The target is a co-chaperone DjlA N-terminal domain-containing protein from Alphaproteobacteria.

Target sequence: MMEFFENVDLKQRIAFLGTIAHLARVDGDFDGNEKQFFVDLAKLYNLSKDDAKEAIRPRTEEEALALVKNITDPGFALVLIREMFYLGYEDGDLSDSEILFISKVGMALNIPLEKMERISNWVIRGIEWEEEGADIFSDYQHDDMSEEELDSYDF

Starting minibinder sequence: MAEEVIAMKRFVVRLLKRSEDRGYERVKEVLRELLEWAKEEYGDDIDEEEISEEELEEIAEEYEELRR

A model of the two together, with the target as the first chain:
């Protein structure tokens, strides 16, 4: 199922989700929709209900930074940084608290700062690329066919 | 470790100046928190000297060149 996680044990997967959950909380608690998102993510990462609850429970920053050190696979650590930047940039620019926490995670995982910069810039360009694509192609959805008409096709 | 902290300071400044209008005093506050954490985590070798306005501007100019 999650082939890129085959080298990553349960302890690391819990640390991954718990770190992302902490990032989501640095500006406040997340709501019911966000809770459902993390439950779905835990299932994607093949976590039991109890492990999912442990992963997403609220933590102090000290606890979260101790948890993130359980991530020992270097590739998985980079994936974590990528996902943290995506979560932070999704709503616009990073808050001070998000910048601080992501930076502390990068240091705790011994991520080369060159990689941190490249991942951050890569995430920004990816979001801009998606937005540009949406803008370029938005007009073509409306020329010839309604959404109702498209739904009538049997494909 | 001192080199790693210096690099992290510059990275944090770049992120802080990217798209929010953060003034020099706010940047100093955020860096102070980072450096205090780094000192607790990695020991007393960490240079606590405050960033100057000249250093801040230098880093901001470097970042604009790197965004290409």
């Amino acid at each position: 199922m999650m082939e890129f996680f085959e080298n990553v044990d349960l302890k690391q997967r819990i640390a991954f989700l718990g770190t992302i959950a902490h990032l989501a909380r640095v500006d406040g608690d997340f709501d019911g929709n966000e809770k459902q998102f993390f439950v779905d993510l835990a299932k994607l990462y093949n976590l039991s209900k109890d492990d999912a609850k442990e992963a997403i429970r609220p933590r102090t920053e000290e606890e979260a930074l101790a948890l993130v050190k359980n991530i020992t696979d270097p590739g998985f650590a980079l994936v974590l940084i990528r996902e943290m930047f995506y979560l932070g940039y999704e709503d616009g620019d990073l808050s001070d608290s998000e910048i601080l926490f992501i930076s502390k995670v990068g240091m705790a995982l011994n991520i080369p700062l060159e990689k941190m910069e490249r991942i951050s810039n890569w995430v920004i360009r990816g979001i801009e690329w998606e937005e540009e694509g949406a803008d370029i192609f938005s007009d073509y959805q409306h020329d010839d066919m309604s959404e109702e008409e498209l739904d009538s096709y049997d494909f | 470790m001192a080199e790693e902290v210096i690099a992290m300071k510059r990275f944090v400044v770049r992120l802080l100046k990217r798209s929010e209008d953060r003034g020099y005093e706010r940047v100093k506050e955020v860096l102070r928190e980072l450096l205090e954490w780094a000192k607790e985590e990695y020991g007393d070798d960490i240079d606590e000297e405050e960033i100057s306005e000249e250093e801040l501007e230098e880093i901001a100019e470097e970042y604009e060149e790197l965004r290409r």

Every structure and outcome here is a computer prediction, and none has been tested experimentally.

What happens when the binder receives V12Y, R26Y and E41D? V12 grazes the target's I99 and S103, while R26 and E41 form salt bridges with its D96 and K69. The step is predicted to be very damaging. No reliable binding arrangement emerges; disturbing both charge pairs may contribute.

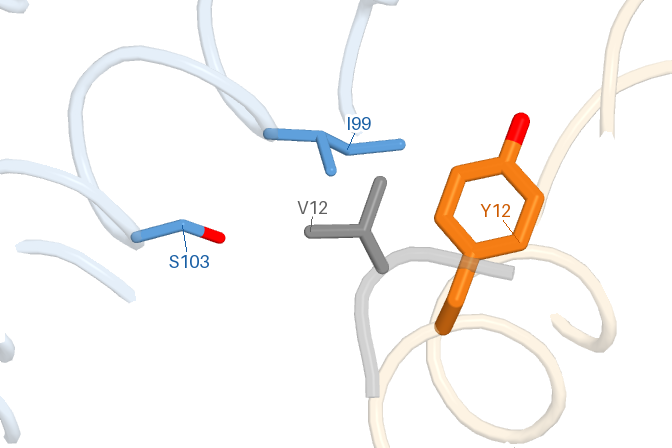
V12Y near the target's I99 and S103, with the old side chain gray, the new one orange and target residues blue. In every panel, a dashed line is a polar contact in that particular model; the text goes by what most predictions agree on, which may be fewer bonds.

How do F11T, S19N and W37D fare? F11 lies against the target's L113, M116 and E117, S19 hydrogen-bonds to its D93, and W37 rests on its L65, K104 and M107. This variant comes out far behind, with no dependable placement. Small polar groups probably cannot cover the largely nonpolar surfaces that the rings did.

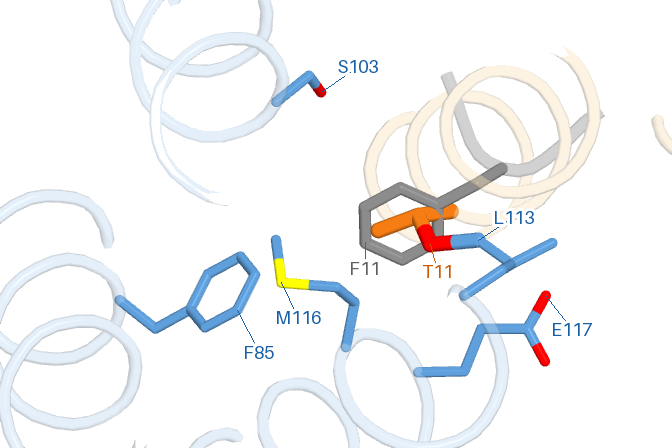
F11T among the target's F85, L113, M116 and E117.

What about S19Y, L34Y and W37Q? S19 and W37 have the contacts just described, and L34 touches the target's L100. The prediction puts this step far behind the parent sequence. The binder's position is uncertain, and losing the tryptophan is one possible cause.

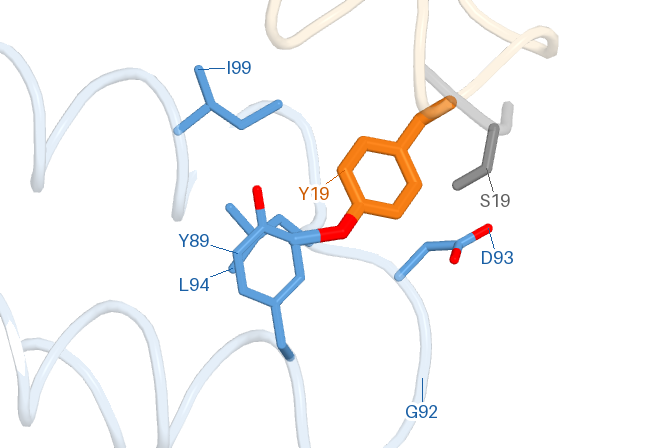
S19Y near the target's Y89, D93 and L94.

What follows from E4D, L15Y and R26E? E4 brushes the target's L113, L15 sits on its I99, and R26 pairs with its D96. Together the replacements are predicted to be highly damaging. D4 loses contact, while Y15 adds the target's E117 and S120 and hydrogen-bonds to its N121. However, E26 puts a negative charge beside that chain's D96, likely turning attraction into repulsion.

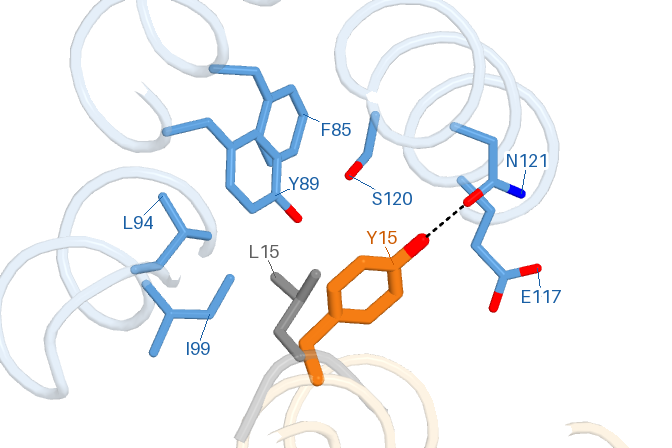
L15Y with the target's I99, E117, S120 and N121.

How does the design respond to A7F, M8I and E20S? A7 meets the target's L113, M8 spans its S103, M107 and L113, and E20 lies near its like-charged D93. The variant comes out behind. F7 spreads over the target's S103, M107, L113 and M116, I8 keeps only M107, and S20 removes the charge conflict. These contacts do not readily explain the setback.

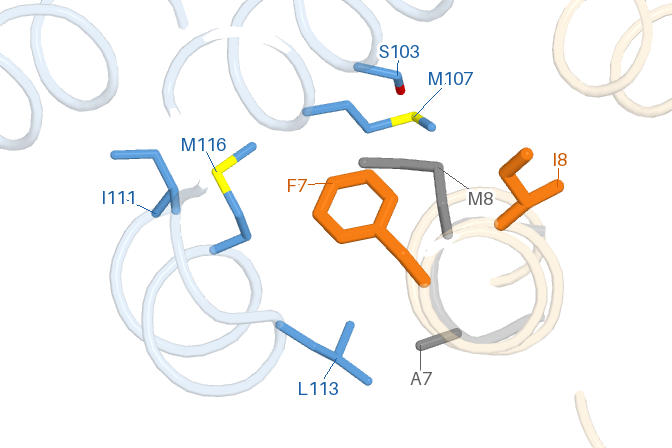
A7F and M8I beside the target's S103, M107, L113 and M116.

What do R14K, R22L and Y63R do? R14 rests on and forms a salt bridge with the target's E117. R22, in a loop, pairs with the target's D96 and hydrogen-bonds to its L94 backbone, and Y63 skims its N121. The step is predicted to be damaging. K14 keeps the salt bridge, but L22 and R63 hold no lasting contact. Leucine can supply neither of R22's polar links, a plausible cost.

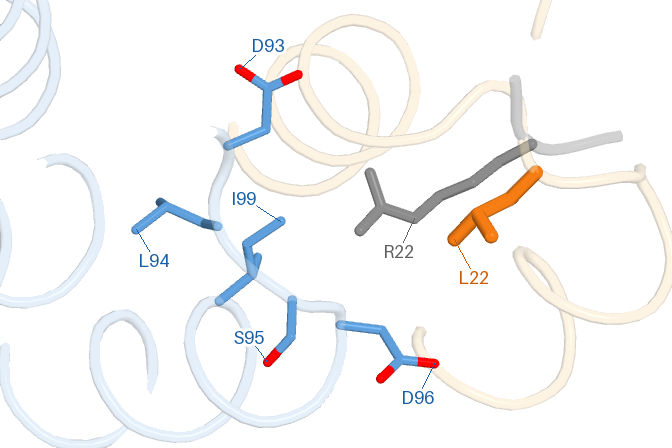
R22L near the target's L94 and D96.

And R22H, K39I and L66M? Only R22 steadily touches the target, at L94 and D96. This combination falls far behind in the prediction and finds no convincing placement. Shorter, mostly neutral histidine may substitute poorly for arginine, though the other replacements could affect the binder's fold.

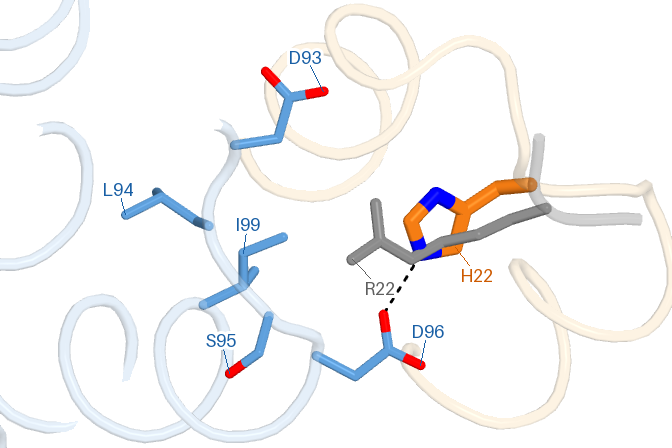
R22H near the target's L94 and D96.

Where do M1R, A7G and R26Q lead? M1 lightly touches the target's M107, A7 contacts its L113, and R26 pairs with its D96. The step is predicted to be advantageous, and this becomes the parent sequence. R1 hydrogen-bonds to the target's N110, Q26 hydrogen-bonds to its D96, and G7 only grazes its L113. The binder's V5 and F11 also reach the target's M107 and S120, respectively. The first helix may settle more favorably, but no single replacement can be credited.

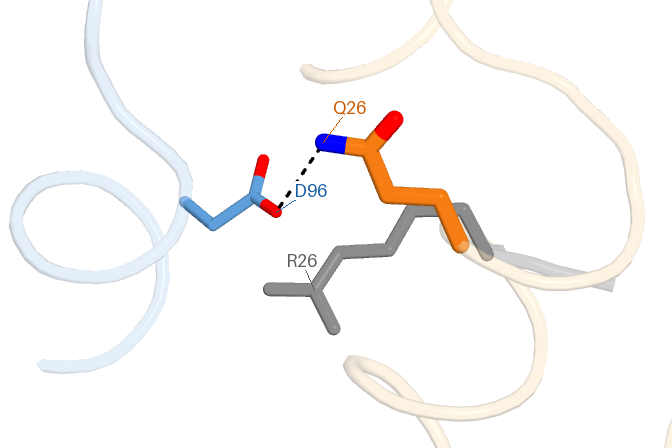
R26Q beside the target's D96.

What comes of L15F, L34M and W37Y? L15 contacts the target's I99, L34 now only brushes its L100, S103 and K104, and W37 covers its L65, K104 and M107. The result lands far behind in the prediction. F15 adds the target's F85, Y89, L94 and S120, M34 rests on its L100, and Y37 keeps the tryptophan's partners. The binder's R1 and V5 lose their contacts, so the bulkier ring at 15 may shift the first helix.

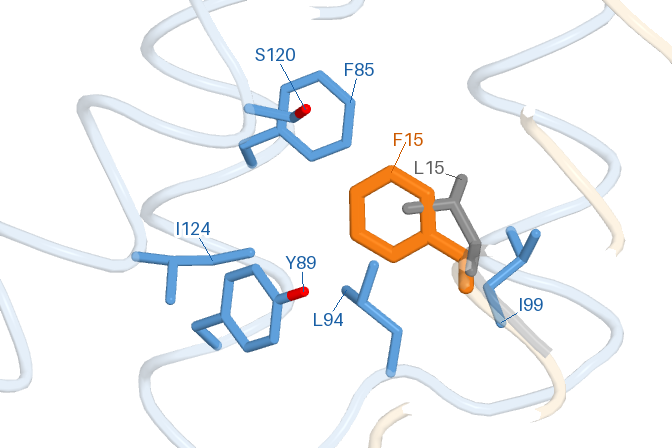
L15F among the target's F85, Y89, L94, I99 and S120.

How do F11K, Q26Y and V30R compare? F11 nestles among the target's F85, L113, M116, E117 and S120, Q26 hydrogen-bonds to its D96, and V30 touches its D96 and L100. The replacements are predicted to be severely damaging, leaving the binding arrangement unresolved. Charged groups probably sit badly against these partly nonpolar patches.

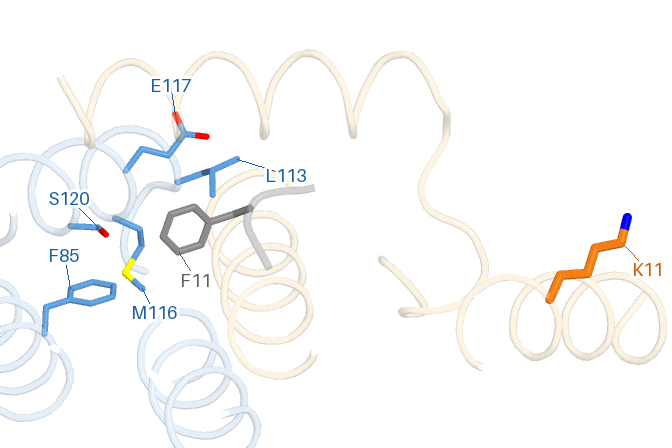
F11K, laid onto the parent sequence's pose, with the target's F85, L113, M116 and E117.

What is the effect of R1S, L16W and S19Y? R1 hydrogen-bonds to the target's N110, L16 lies on its I99, and S19 touches its D93. The variant comes out well behind. Y19 hydrogen-bonds to the target's Y89 and L94 backbone, but S1 and W16 make no stable contact. The binder's V5, F11 and V12 lose contacts too, suggesting that looser helix packing outweighs the loop's gains.

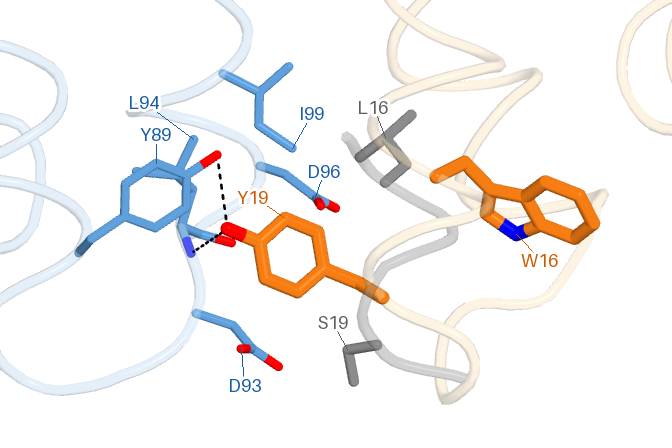
S19Y and L16W near the target's Y89, D93, L94 and I99.

What happens with M8A, F11W and E33M? M8 covers the target's S103 and M107, and F11 occupies the patch around its M116. E33 touches the target's L100 and pairs with its K104, though near its acidic E61. The predicted damage is large. A8 keeps only the target's M107, W11 trades its L113 and S120 for S103, and M33 retains L100 without the salt bridge. Lost packing and charge pairing may both matter.

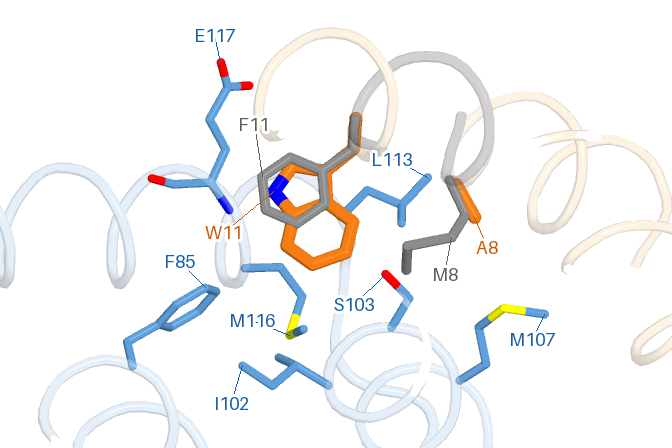
F11W and M8A with the target's F85, S103, M107 and M116.

How about R14H, V30S and E41Y? R14 and E41 form salt bridges with the target's E117 and K69, and V30 lies against its D96 and L100. This step comes out behind the parent sequence. H14 just reaches the target's N121, S30 keeps only its L100, and Y41 hydrogen-bonds to its K69 and touches its A108. The new contacts probably fail to repay the lost charge pairs.

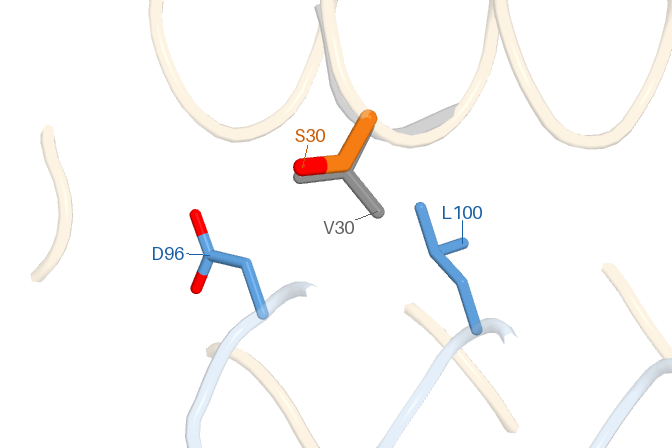
V30S beside the target's D96 and L100.

What do R1H, R22N and W37Q bring? R1 bonds to the target's N110, R22 to its L94 and D96, and W37 rests on its L65, K104 and M107. The step is predicted to be very damaging, and no trustworthy complex forms. Giving up both the loop's charge and the large ring may be too much.

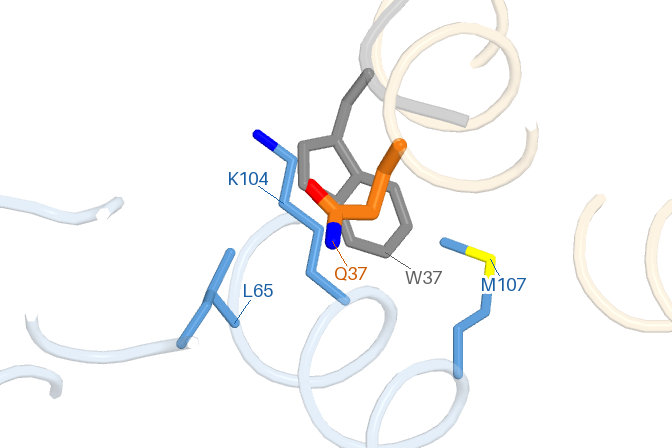
W37Q with the target's L65, K104 and M107.

What results from S19D, R22K and L34F? S19 touches the target's D93, R22 links to its L94 and D96, and L34 makes only glancing contact with its L100, S103 and K104. The variant comes out ahead in the prediction and becomes the parent sequence. D19 has no steady contact, K22 keeps the salt bridge, and F34 settles on the target's S103 and M107. The ring plausibly fills space that leucine left open, although its effect is not isolated.

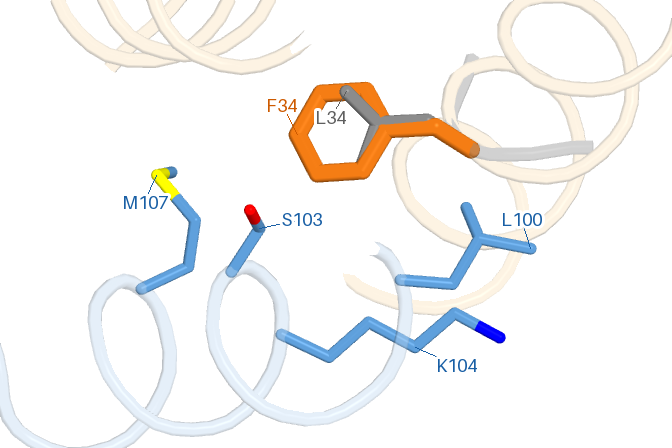
L34F with the target's L100, S103, K104 and M107.

What if D19S and F34L restore the earlier residues, alongside I59V? F34 lies on the target's S103 and M107, while D19 and I59 have no stable partners there. The step is predicted to be strongly damaging. S19 regains the target's D93, but L34 only skims the surface, and the binder's R18 loses a salt bridge with that same D93. This fits a role for F34, though D19 or I59 could matter too.

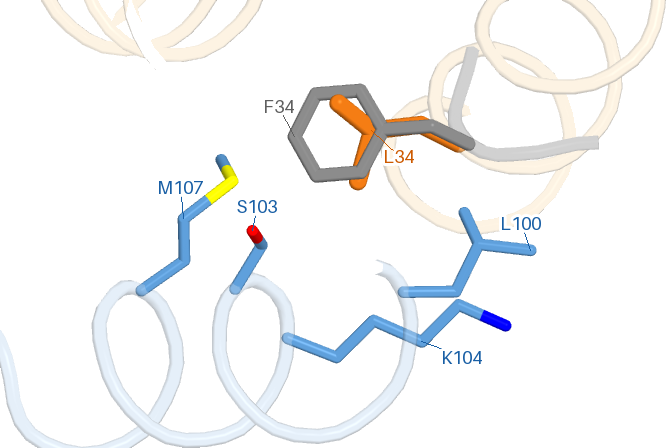
F34L with the target's L100, S103, K104 and M107.

How do L35V, Y42F and L56I turn out? Y42 rests on the target's M107 and hydrogen-bonds to its backbone; neither leucine steadily touches the target. The variant comes out far behind. F42 keeps the packing but lacks the hydroxyl for that bond. This loss may be responsible, or the β-branched V35 and I56 may unsettle the binder's helices.

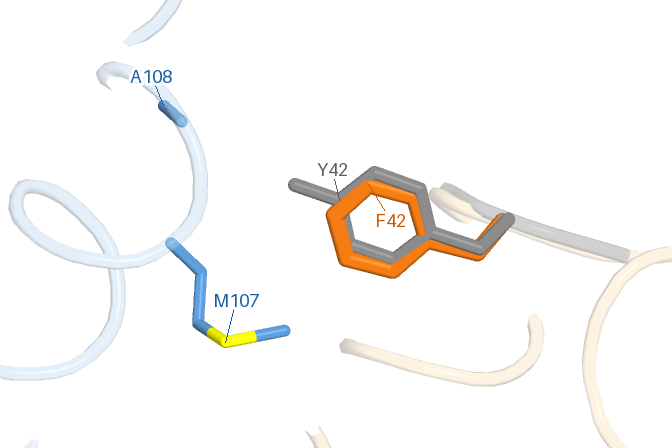
Y42F beside the target's M107 and A108.

The best design overall carries M1R, A7G, S19D, R22K, R26Q and L34F. It comes out far ahead of the start, with a confidently predicted interface.

Final sequence: RAEEVIGMKRFVVRLLKRDEDKGYEQVKEVLREFLEWAKEEYGDDIDEEEISEEELEEIAEEYEELRR

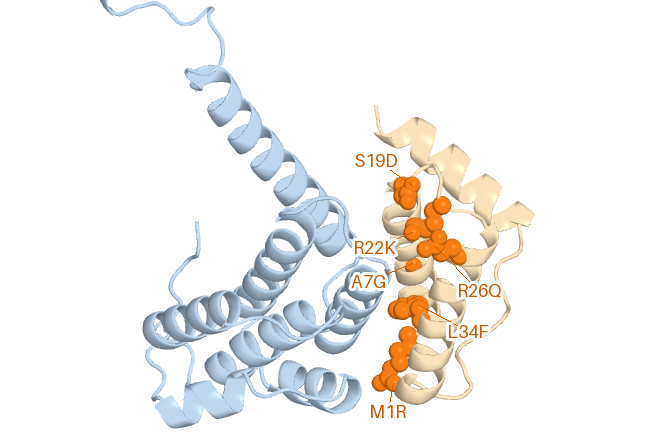
The final complex, with the target pale blue, the binder pale orange and side chains that differ from the start as orange spheres.

The predictions favor a binder that covers this target's nonpolar helical surface. The binder's F11 sits among the target's F85, L113 and M116, its L15 and L16 cover I99, and its V30 meets L100. The binder's M8, F34, W37 and Y42 gather around the target's M107, with the tyrosine also bonding to the backbone.

Around this patch, the predictions favor complementary charges: positive side chains at binder positions 14, 18 and 22 for the target's E117, D93 and D96, and glutamates at 33 and 41 for its K104 and K69. Neutral glutamine can serve at binder position 26.

Since replacements always came in groups, the cautions are inferences. The predictions disfavor replacing the binder's F11 or W37, even with other aromatics, enlarging L15 or L16, removing the charge at 22 or the hydroxyl at 42, and placing an acid at 26 beside the target's D96.